Researcher: The target is an IraD/Gp25-like domain-containing protein from Hyphomicrobiales: MTVSSSGVDAITGQGLEGWPHVEQSIGKILTTRIGSRVMRRDFGSDIPLLIDAPMNDRVVLAVFVAAAIAIDRWEPRFALRSVAIADAGPSGSIVLALSGTYYPRGHLGDFSIEEDARTRVMVRQ

The starting design is a 75-residue minibinder: SNMVEYLREILEDLLEEGILPPEEEEMLEEFYEEFAEEGEEEGIDLESPKVDDALLNLFLRVWFRVKRRARARRQ

Co-folded model of the target and the binder:
């Protein structure tokens, strides 16, 4: 079994490995407003701010740029390939359907192992 | 092309707003050139400013490649 970096599941308290750990990381990155963490003020994305505006092509591209920048900066194990925005969230939220390439050892600078991967992230205003 | 001009307008606005960090600015001309070249090679209609899945896939693929290359040059 390939060992990746590990973390703790925020709900269960158990260790996370592999893709579930990366999914949790991506979720935290995209839903955390930049400046909201005391110890890492630059952590997160501008997506929570951007989705206050009506969804037109400009805002869609801005969201994609913000997602690409944030994931590239904070999660080396995932290279975003596509994003779709769904209307199906609760009032004041959107769902981002992400697909891309998972690199189990990307945090070590090793991109030799790769898998297609998908995840969905709900972003609240 | 119309799409390249549209993207340029958006990305310049994002720089001004602070959403796109200043260090990303230096790679933008390289990004536009490669985006246009690959779009033409793949038969993507770059004269329409329509943002569909094919355009978004091209955008992200070129973005990550150019950014990785620019990052390597800073070492």
């Amino acid at each position: 079994m390939t060992v990746s970096s590990s973390g703790v599941d925020a709900i269960t308290g158990q260790g996370l490995e592999g893709w579930p750990h990366v999914e949790q990381s991506i979720g935290k990155i995209l839903t955390t407003r930049i400046g909201s963490r005391v110890m890492r003020r630059d952590f997160g994305s501008d997506i929570p701010l951007l989705i206050d505006a009506p969804m037109n092509d400009r805002v869609v591209l801005a969201v994609f740029v913000a997602a690409a920048i944030a994931i590239d900066r904070w999660e080396p194990r995932f290279a975003l390939r596509s994003v779709a925005i769904a209307d199906a969230g609760p009032s004041g939220s959107i769902v981002l359907a992400l697909s891309g390439t998972y690199y189990p050892r990307g945090h070590l600078g090793d991109f030799s192992i790769e898998e297609d991967a998908r995840t969905r992230v709900m972003v609240r205003q | 092309s119309n799409m390249v001009e549209y993207l340029r307008e958006i990305l310049e606005d994002l720089l001004e707003e602070g959403i796109l960090p200043p260090e990303e600015e230096e790679m933008l001309e390289e990004f536009y050139e490669e985006f246009a070249e690959e779009g033409e090679e793949e038969g993507i209609d770059l004269e329409s400013p329509k943002v569909d899945d094919a355009l978004l896939n091209l955008f992200l693929r070129v973005w990550f490649r150019v950014k990785r290359r620019a990052r390597a040059r800073r070492q």

How does it sit?

Modeller: All structures and binding effects here are computed, not measured. The binder's first helix lays L7, I10, L11 and L14 along a target helix bearing R58, L61, A62 and V65. In the binder's loops, I19 meets target D46, and V51 meets target D57 and L61. Its third helix covers target F64, A68 and the strand around L80, while binder K67 and R71 form salt bridges with target D72.

Researcher: Is the N2I variant an improvement over the start?

Modeller: No, it's predicted to be on par. Neither asparagine nor isoleucine at this end of the first helix keeps in contact with the target, so the added hydrophobic surface probably goes unused. The start remains the current lead.

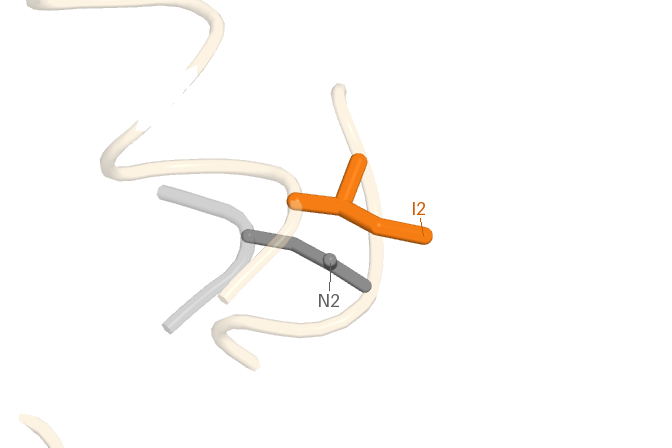
N2I, with no target residue near enough to draw; close-ups show old side chains in gray, new ones in orange and target residues in blue. Each close-up shows one of several predicted models, with close polar atoms joined by dashes; only those that persist from model to model count as bonds in the text.

Researcher: Claim: L14V/L60D and the current lead bind about equally. True or false?

Modeller: True, about equally, as modelled. The binder shifts, and position 14 trades target A62 and V65 for I69. Binder L60 rests against target L80, R81 and S82, whereas aspartate only grazes L80. The contacts don't explain why losing that packing costs so little.

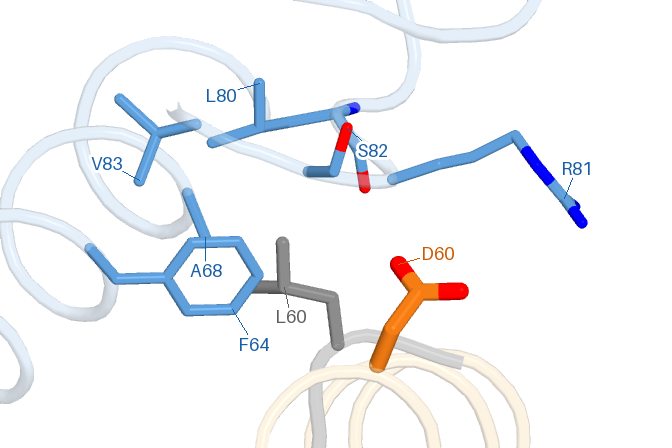
L60D, with target F64, A68 and L80 through V83.

Researcher: Before I put V51M on the order sheet, does it hurt binding?

Modeller: No, it's predicted to help, and it becomes the current lead. Methionine keeps this loop against target D57 and L61 and adds a backbone hydrogen bond to D57. Binder W63 also gains contact with target V65, so the benefit may come from how the binder settles as much as from the longer side chain.

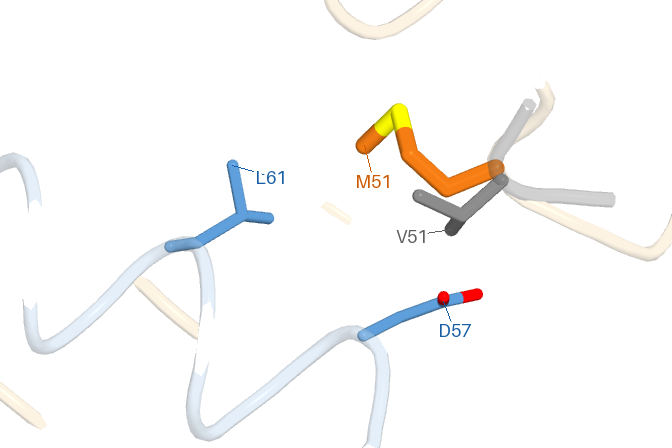
V51M, with target D57 and L61.

Researcher: Does Y6I improve on the current lead?

Modeller: No, the prediction is a step backward. Tyrosine in the first helix only brushes target D57 and R58. Isoleucine packs against R58, but the binder shifts and its L14 leaves target A62 and V65. In this setting, that loss may outweigh the gain.

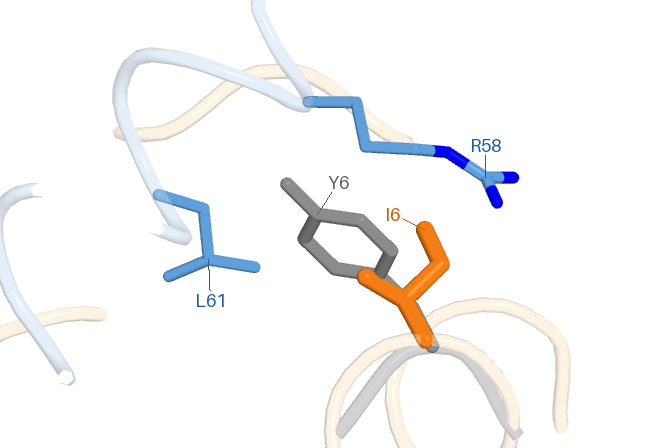
Y6I, with target R58 and L61.

Researcher: True or false: I19L/F64W binds about as well as the current lead?

Modeller: False; its computed binding is far worse. The binder sits differently. Its residue 19 leaves target D46, L50 and A66 for I34 and a backbone hydrogen bond to R73. Its residue 64, now a bulkier tryptophan, leaves target A68, L80 and R81 for A79. Either change could be responsible.

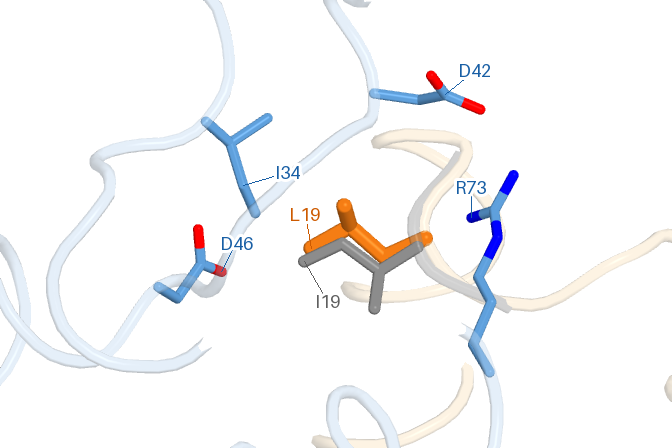
I19L, with target I34, D42, D46 and R73.

Researcher: Would E17D hurt binding?

Modeller: No, it's essentially neutral in the prediction. The first-helix glutamate forms a salt bridge with target R58. With the shorter aspartate, the binder takes a different position that puts this acid near target D46. Pairing like charges looks unfavorable, so the contacts don't account for the tie.

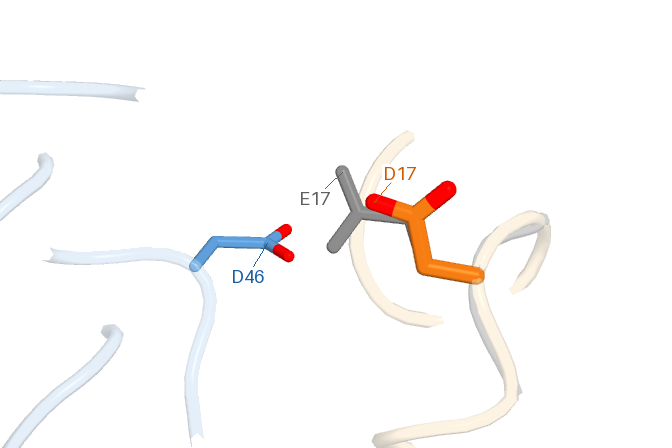
E17D, with target D46.

Researcher: Is M51V/K67R an improvement?

Modeller: No, it's modelled as on par, so the current lead keeps M51 and K67. Valine still touches target D57 but loses the hydrogen bond and the contact with L61. Arginine preserves the salt bridge to target D72 while giving up A68. Since M51V undoes an earlier gain, arginine may be compensating.

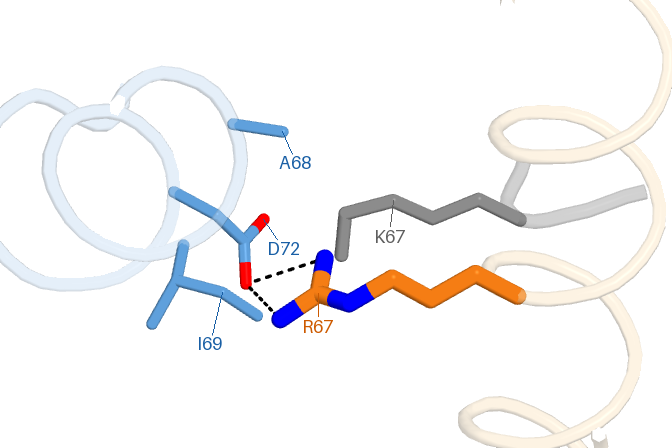
K67R, with target A68, I69 and D72.

Researcher: Claim: F64D leaves binding about the same. True or false?

Modeller: False; it's expected to bind worse. The binder's third-helix phenylalanine lies against target A68, L80 and R81. Aspartate finds no lasting partner, and the binder shifts. A small, charged side chain probably cannot replace the ring's nonpolar packing.

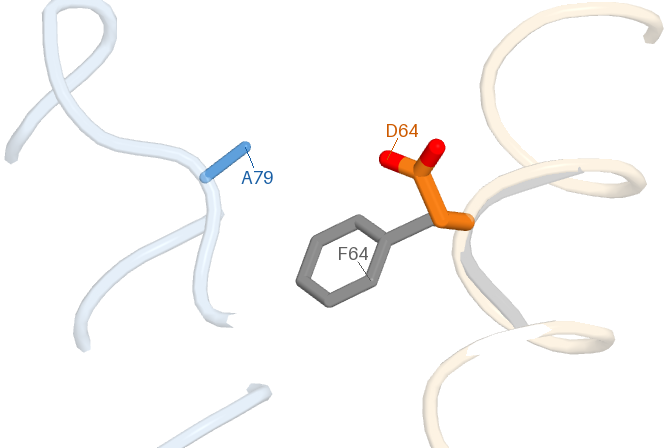
Binder F64D, with target A79.

Researcher: Before I order I19M/P21W, does binding suffer?

Modeller: No, the predicted effect is essentially neutral. Binder residue 19 exchanges target D46, L50 and A66 for I34 and a backbone hydrogen bond to R73. Residue 21, in the same loop, exchanges target I69 for R73 and W74. The new contacts may offset those lost as the binder shifts.

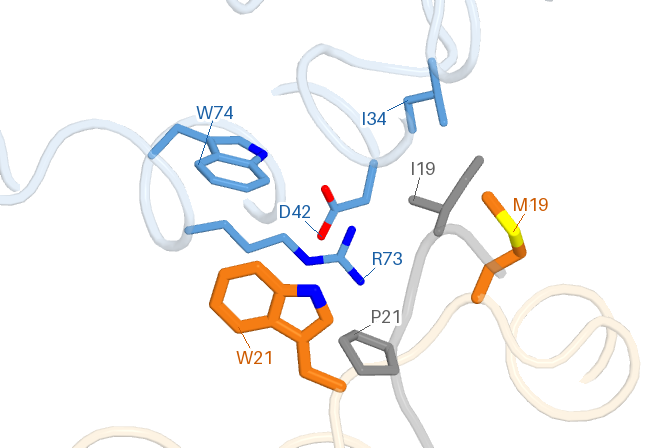
I19M/P21W, with target I34, D42, R73 and W74.

Researcher: Is K50E better than the current lead?

Modeller: No, it's a computed step backward. The loop lysine only just reaches target D57, and glutamate holds no contact. Reversing a positive charge near that aspartate may be unfavorable, though such a faint contact is thin evidence.

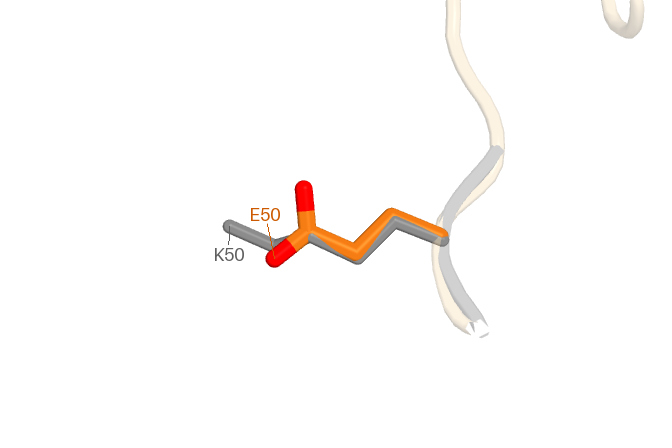
K50E, with no target residue near enough to draw.

Researcher: I19V and the current lead bind about equally: true or false?

Modeller: False; the variant is predicted to bind far worse. Valine, one carbon smaller, keeps target D46 but loses L50 and A66. Binder E17 also loses its salt bridge to target R58. This loop position seems to need enough reach to meet nonpolar surface.

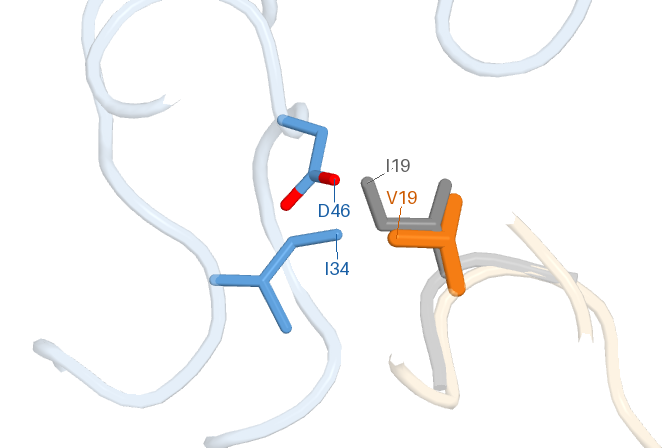
I19V, with target I34 and D46.

Researcher: If I order L14F/K67R, am I hurting binding?

Modeller: No, the pair is predicted to help, and joins M51 in the current lead. Binder L14 touches target A62 and V65, while phenylalanine spans those plus R58 and L61. Binder R67 keeps the salt bridge to target D72. The broad ring plausibly covers the target helix better, but it never appears without R67, so the credit stays with the pair.

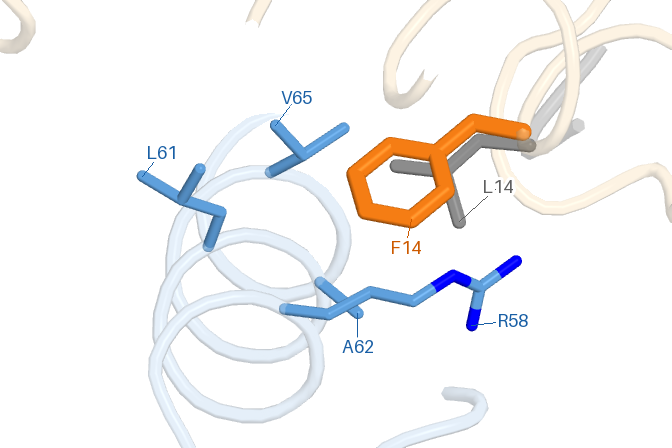
L14F, with target R58, L61, A62 and V65.

Researcher: Is Y6I/M51V an improvement over that?

Modeller: Yes, a predicted improvement, and it becomes the current lead. Isoleucine packs against target R58, which tyrosine hardly reaches. Valine retains methionine's contacts with target D57 and L61, including the backbone hydrogen bond. The binder shifts, bringing its L7 onto target L61 and its E9 into a salt bridge with target R58. Y6I alone scores poorly in the earlier setting, so these changes appear to depend on the surrounding sequence.

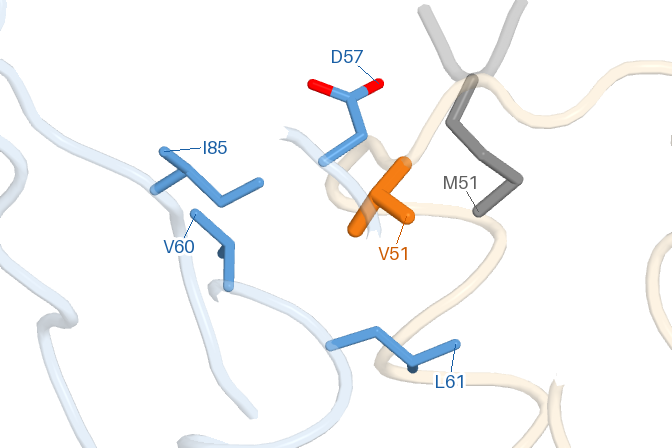
M51V, with target D57, V60, L61 and I85.

Researcher: Claim: V51E/D53N matches the current lead. True or false?

Modeller: False; modelled binding is far worse. Binder residue 51 leaves target D57 and L61 for V60 and F64, perhaps because D57 repels glutamate. In the third helix, D53 touches target A84 and hydrogen-bonds to the backbone of I85, whereas asparagine only skims S82 and V83. Binder N57 also loses its hydrogen bond to that strand. The two changes' effects can't be separated.

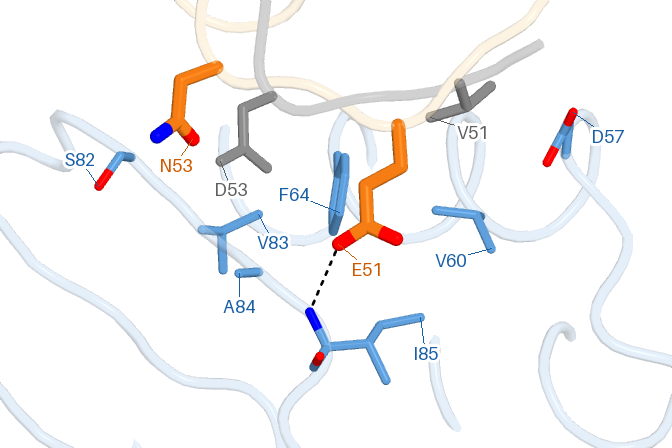
V51E/D53N, with target D57, V60, F64 and S82 through I85.

Researcher: Before L7K goes on the order sheet, does it hurt?

Modeller: Yes, predicted binding suffers greatly. Leucine in the first helix rests on target L61, and with lysine the binder can't be placed reliably. The cost of burying a charge against a hydrophobic side chain is a likely reason.

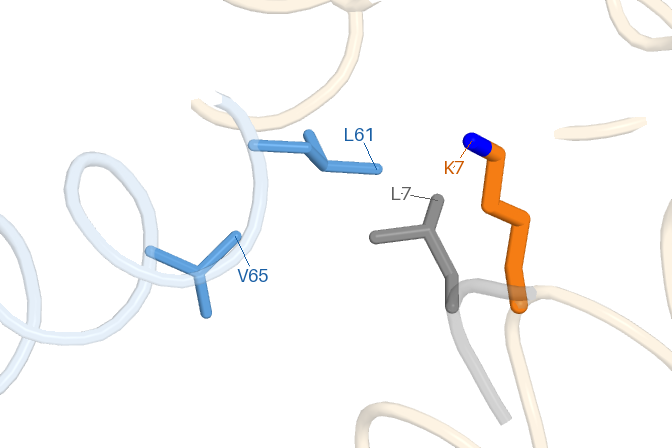
L7K laid onto the earlier design's pose, with target L61 and V65.

Researcher: Does V51K/F64Y improve binding?

Modeller: No, it's a large step backward in the prediction. Lysine loses valine's hold on target D57 and L61. Tyrosine keeps the ring's contact with target D72 and adds a hydrogen bond to the backbone of L80, but binder D53 and L56 come away from target I85. Charge at position 51 is again a suspect, though it isn't isolated.

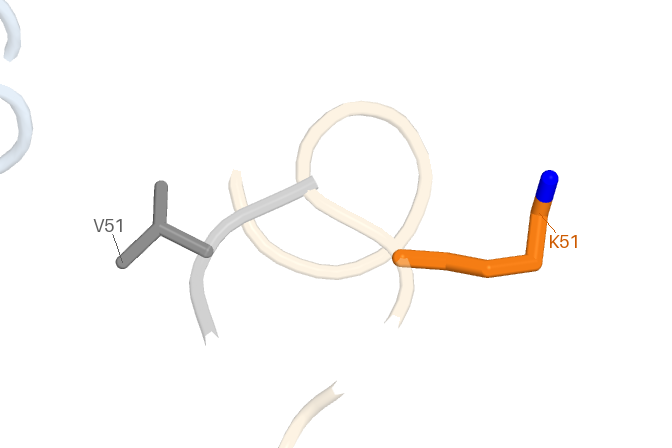
V51K, with no target residue near enough to draw.

Researcher: True or false: L60M and the current lead bind about equally?

Modeller: False; it's computed to bind worse. Both side chains reach from the third helix to target F64 and L80, but methionine swaps S82 and V83 for A68 and R81. Binder D53 loses its hydrogen bond to target I85. Branched leucine may seat this design better along the strand, although the earlier L14V/L60D tie suggests it isn't always essential.

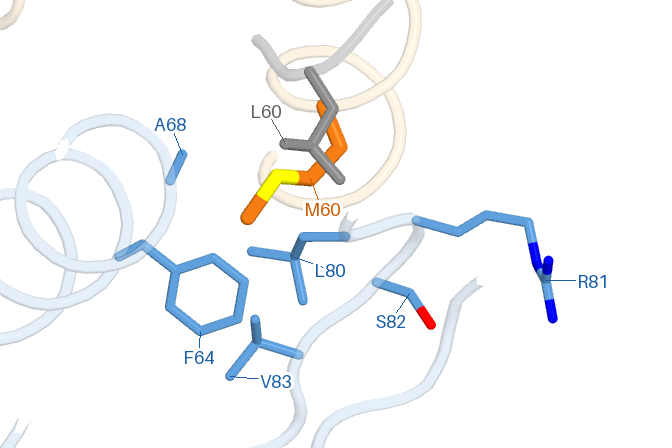
L60M, with target F64, A68 and L80 through V83.

Researcher: Would ordering I6L/L7K cost me binding?

Modeller: Yes, a great deal, by the prediction. Binder I6 and L7 lie against target R58 and L61 respectively, and the variant has no dependable placement to compare. L7K does similar damage alone, so this says little about leucine at position 6.

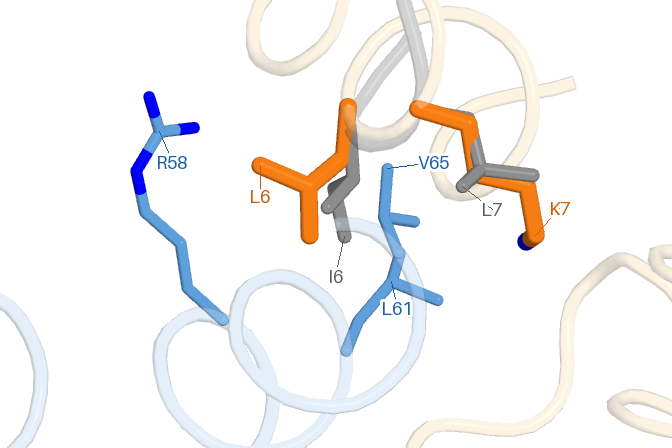
I6L/L7K, with target R58, L61 and V65.

Researcher: Is F14W/F64M an improvement?

Modeller: No, it's expected to bind far worse. Tryptophan keeps target V65 and A66 but trades A62 for I69, while methionine, like phenylalanine, touches target D72. Farther away, binder V51 and D53 lose their hydrogen bonds to the target. The larger ring may unseat the binder, but either change could contribute.

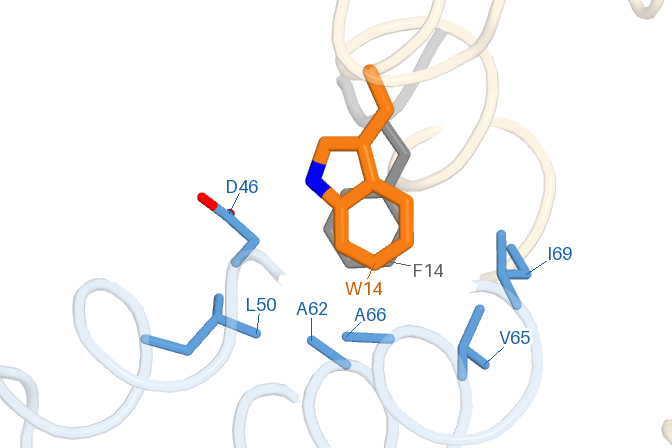
F14W, with target A62, V65, A66 and I69 among the residues drawn.

Researcher: Which design comes out best overall?

Modeller: The one carrying Y6I/L14F/K67R relative to the start, with position 51 back at valine. It is predicted to bind far better than the start, and its modelled interface is confident.

Its sequence is: SNMVEILREILEDFLEEGILPPEEEEMLEEFYEEFAEEGEEEGIDLESPKVDDALLNLFLRVWFRVRRRARARRQ

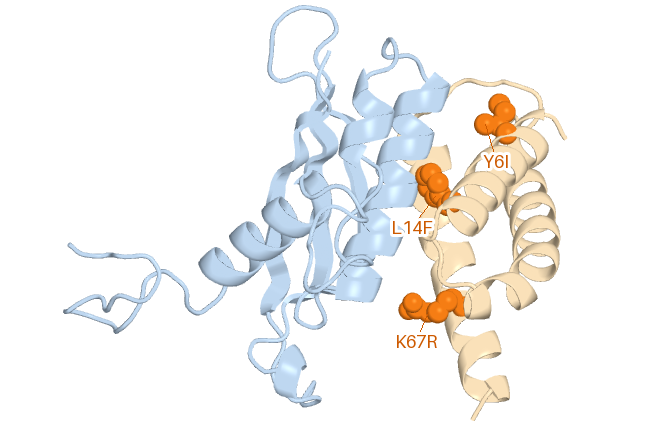
The final complex, with the target pale blue, the binder pale orange and side chains that differ from the start as orange spheres.

Researcher: What does this target want from a binder?

Modeller: The predictions favor hydrophobic cover for target L61, A62, V65 and A66, supplied by binder L7, I10 and F14, with isoleucine at loop position 19. They favor an uncharged, nonpolar residue at binder position 51, either valine or methionine depending on context.

Along the target strand from L80 to I85, they favor packing by binder L56 and L60, with binder D53 and N57 hydrogen-bonding to the target backbone. Phenylalanine remains the best-supported choice at binder position 64. Opposite charges complete the interface: binder E9 for target R58, and binder R67 and R71 for target D72.

On the binder, the predictions argue against lysine at 7, valine at 19, glutamate at 50, methionine at 60 and aspartate at 64. Charge at 51 and tryptophan at 14 also look risky, though that evidence comes only from paired changes.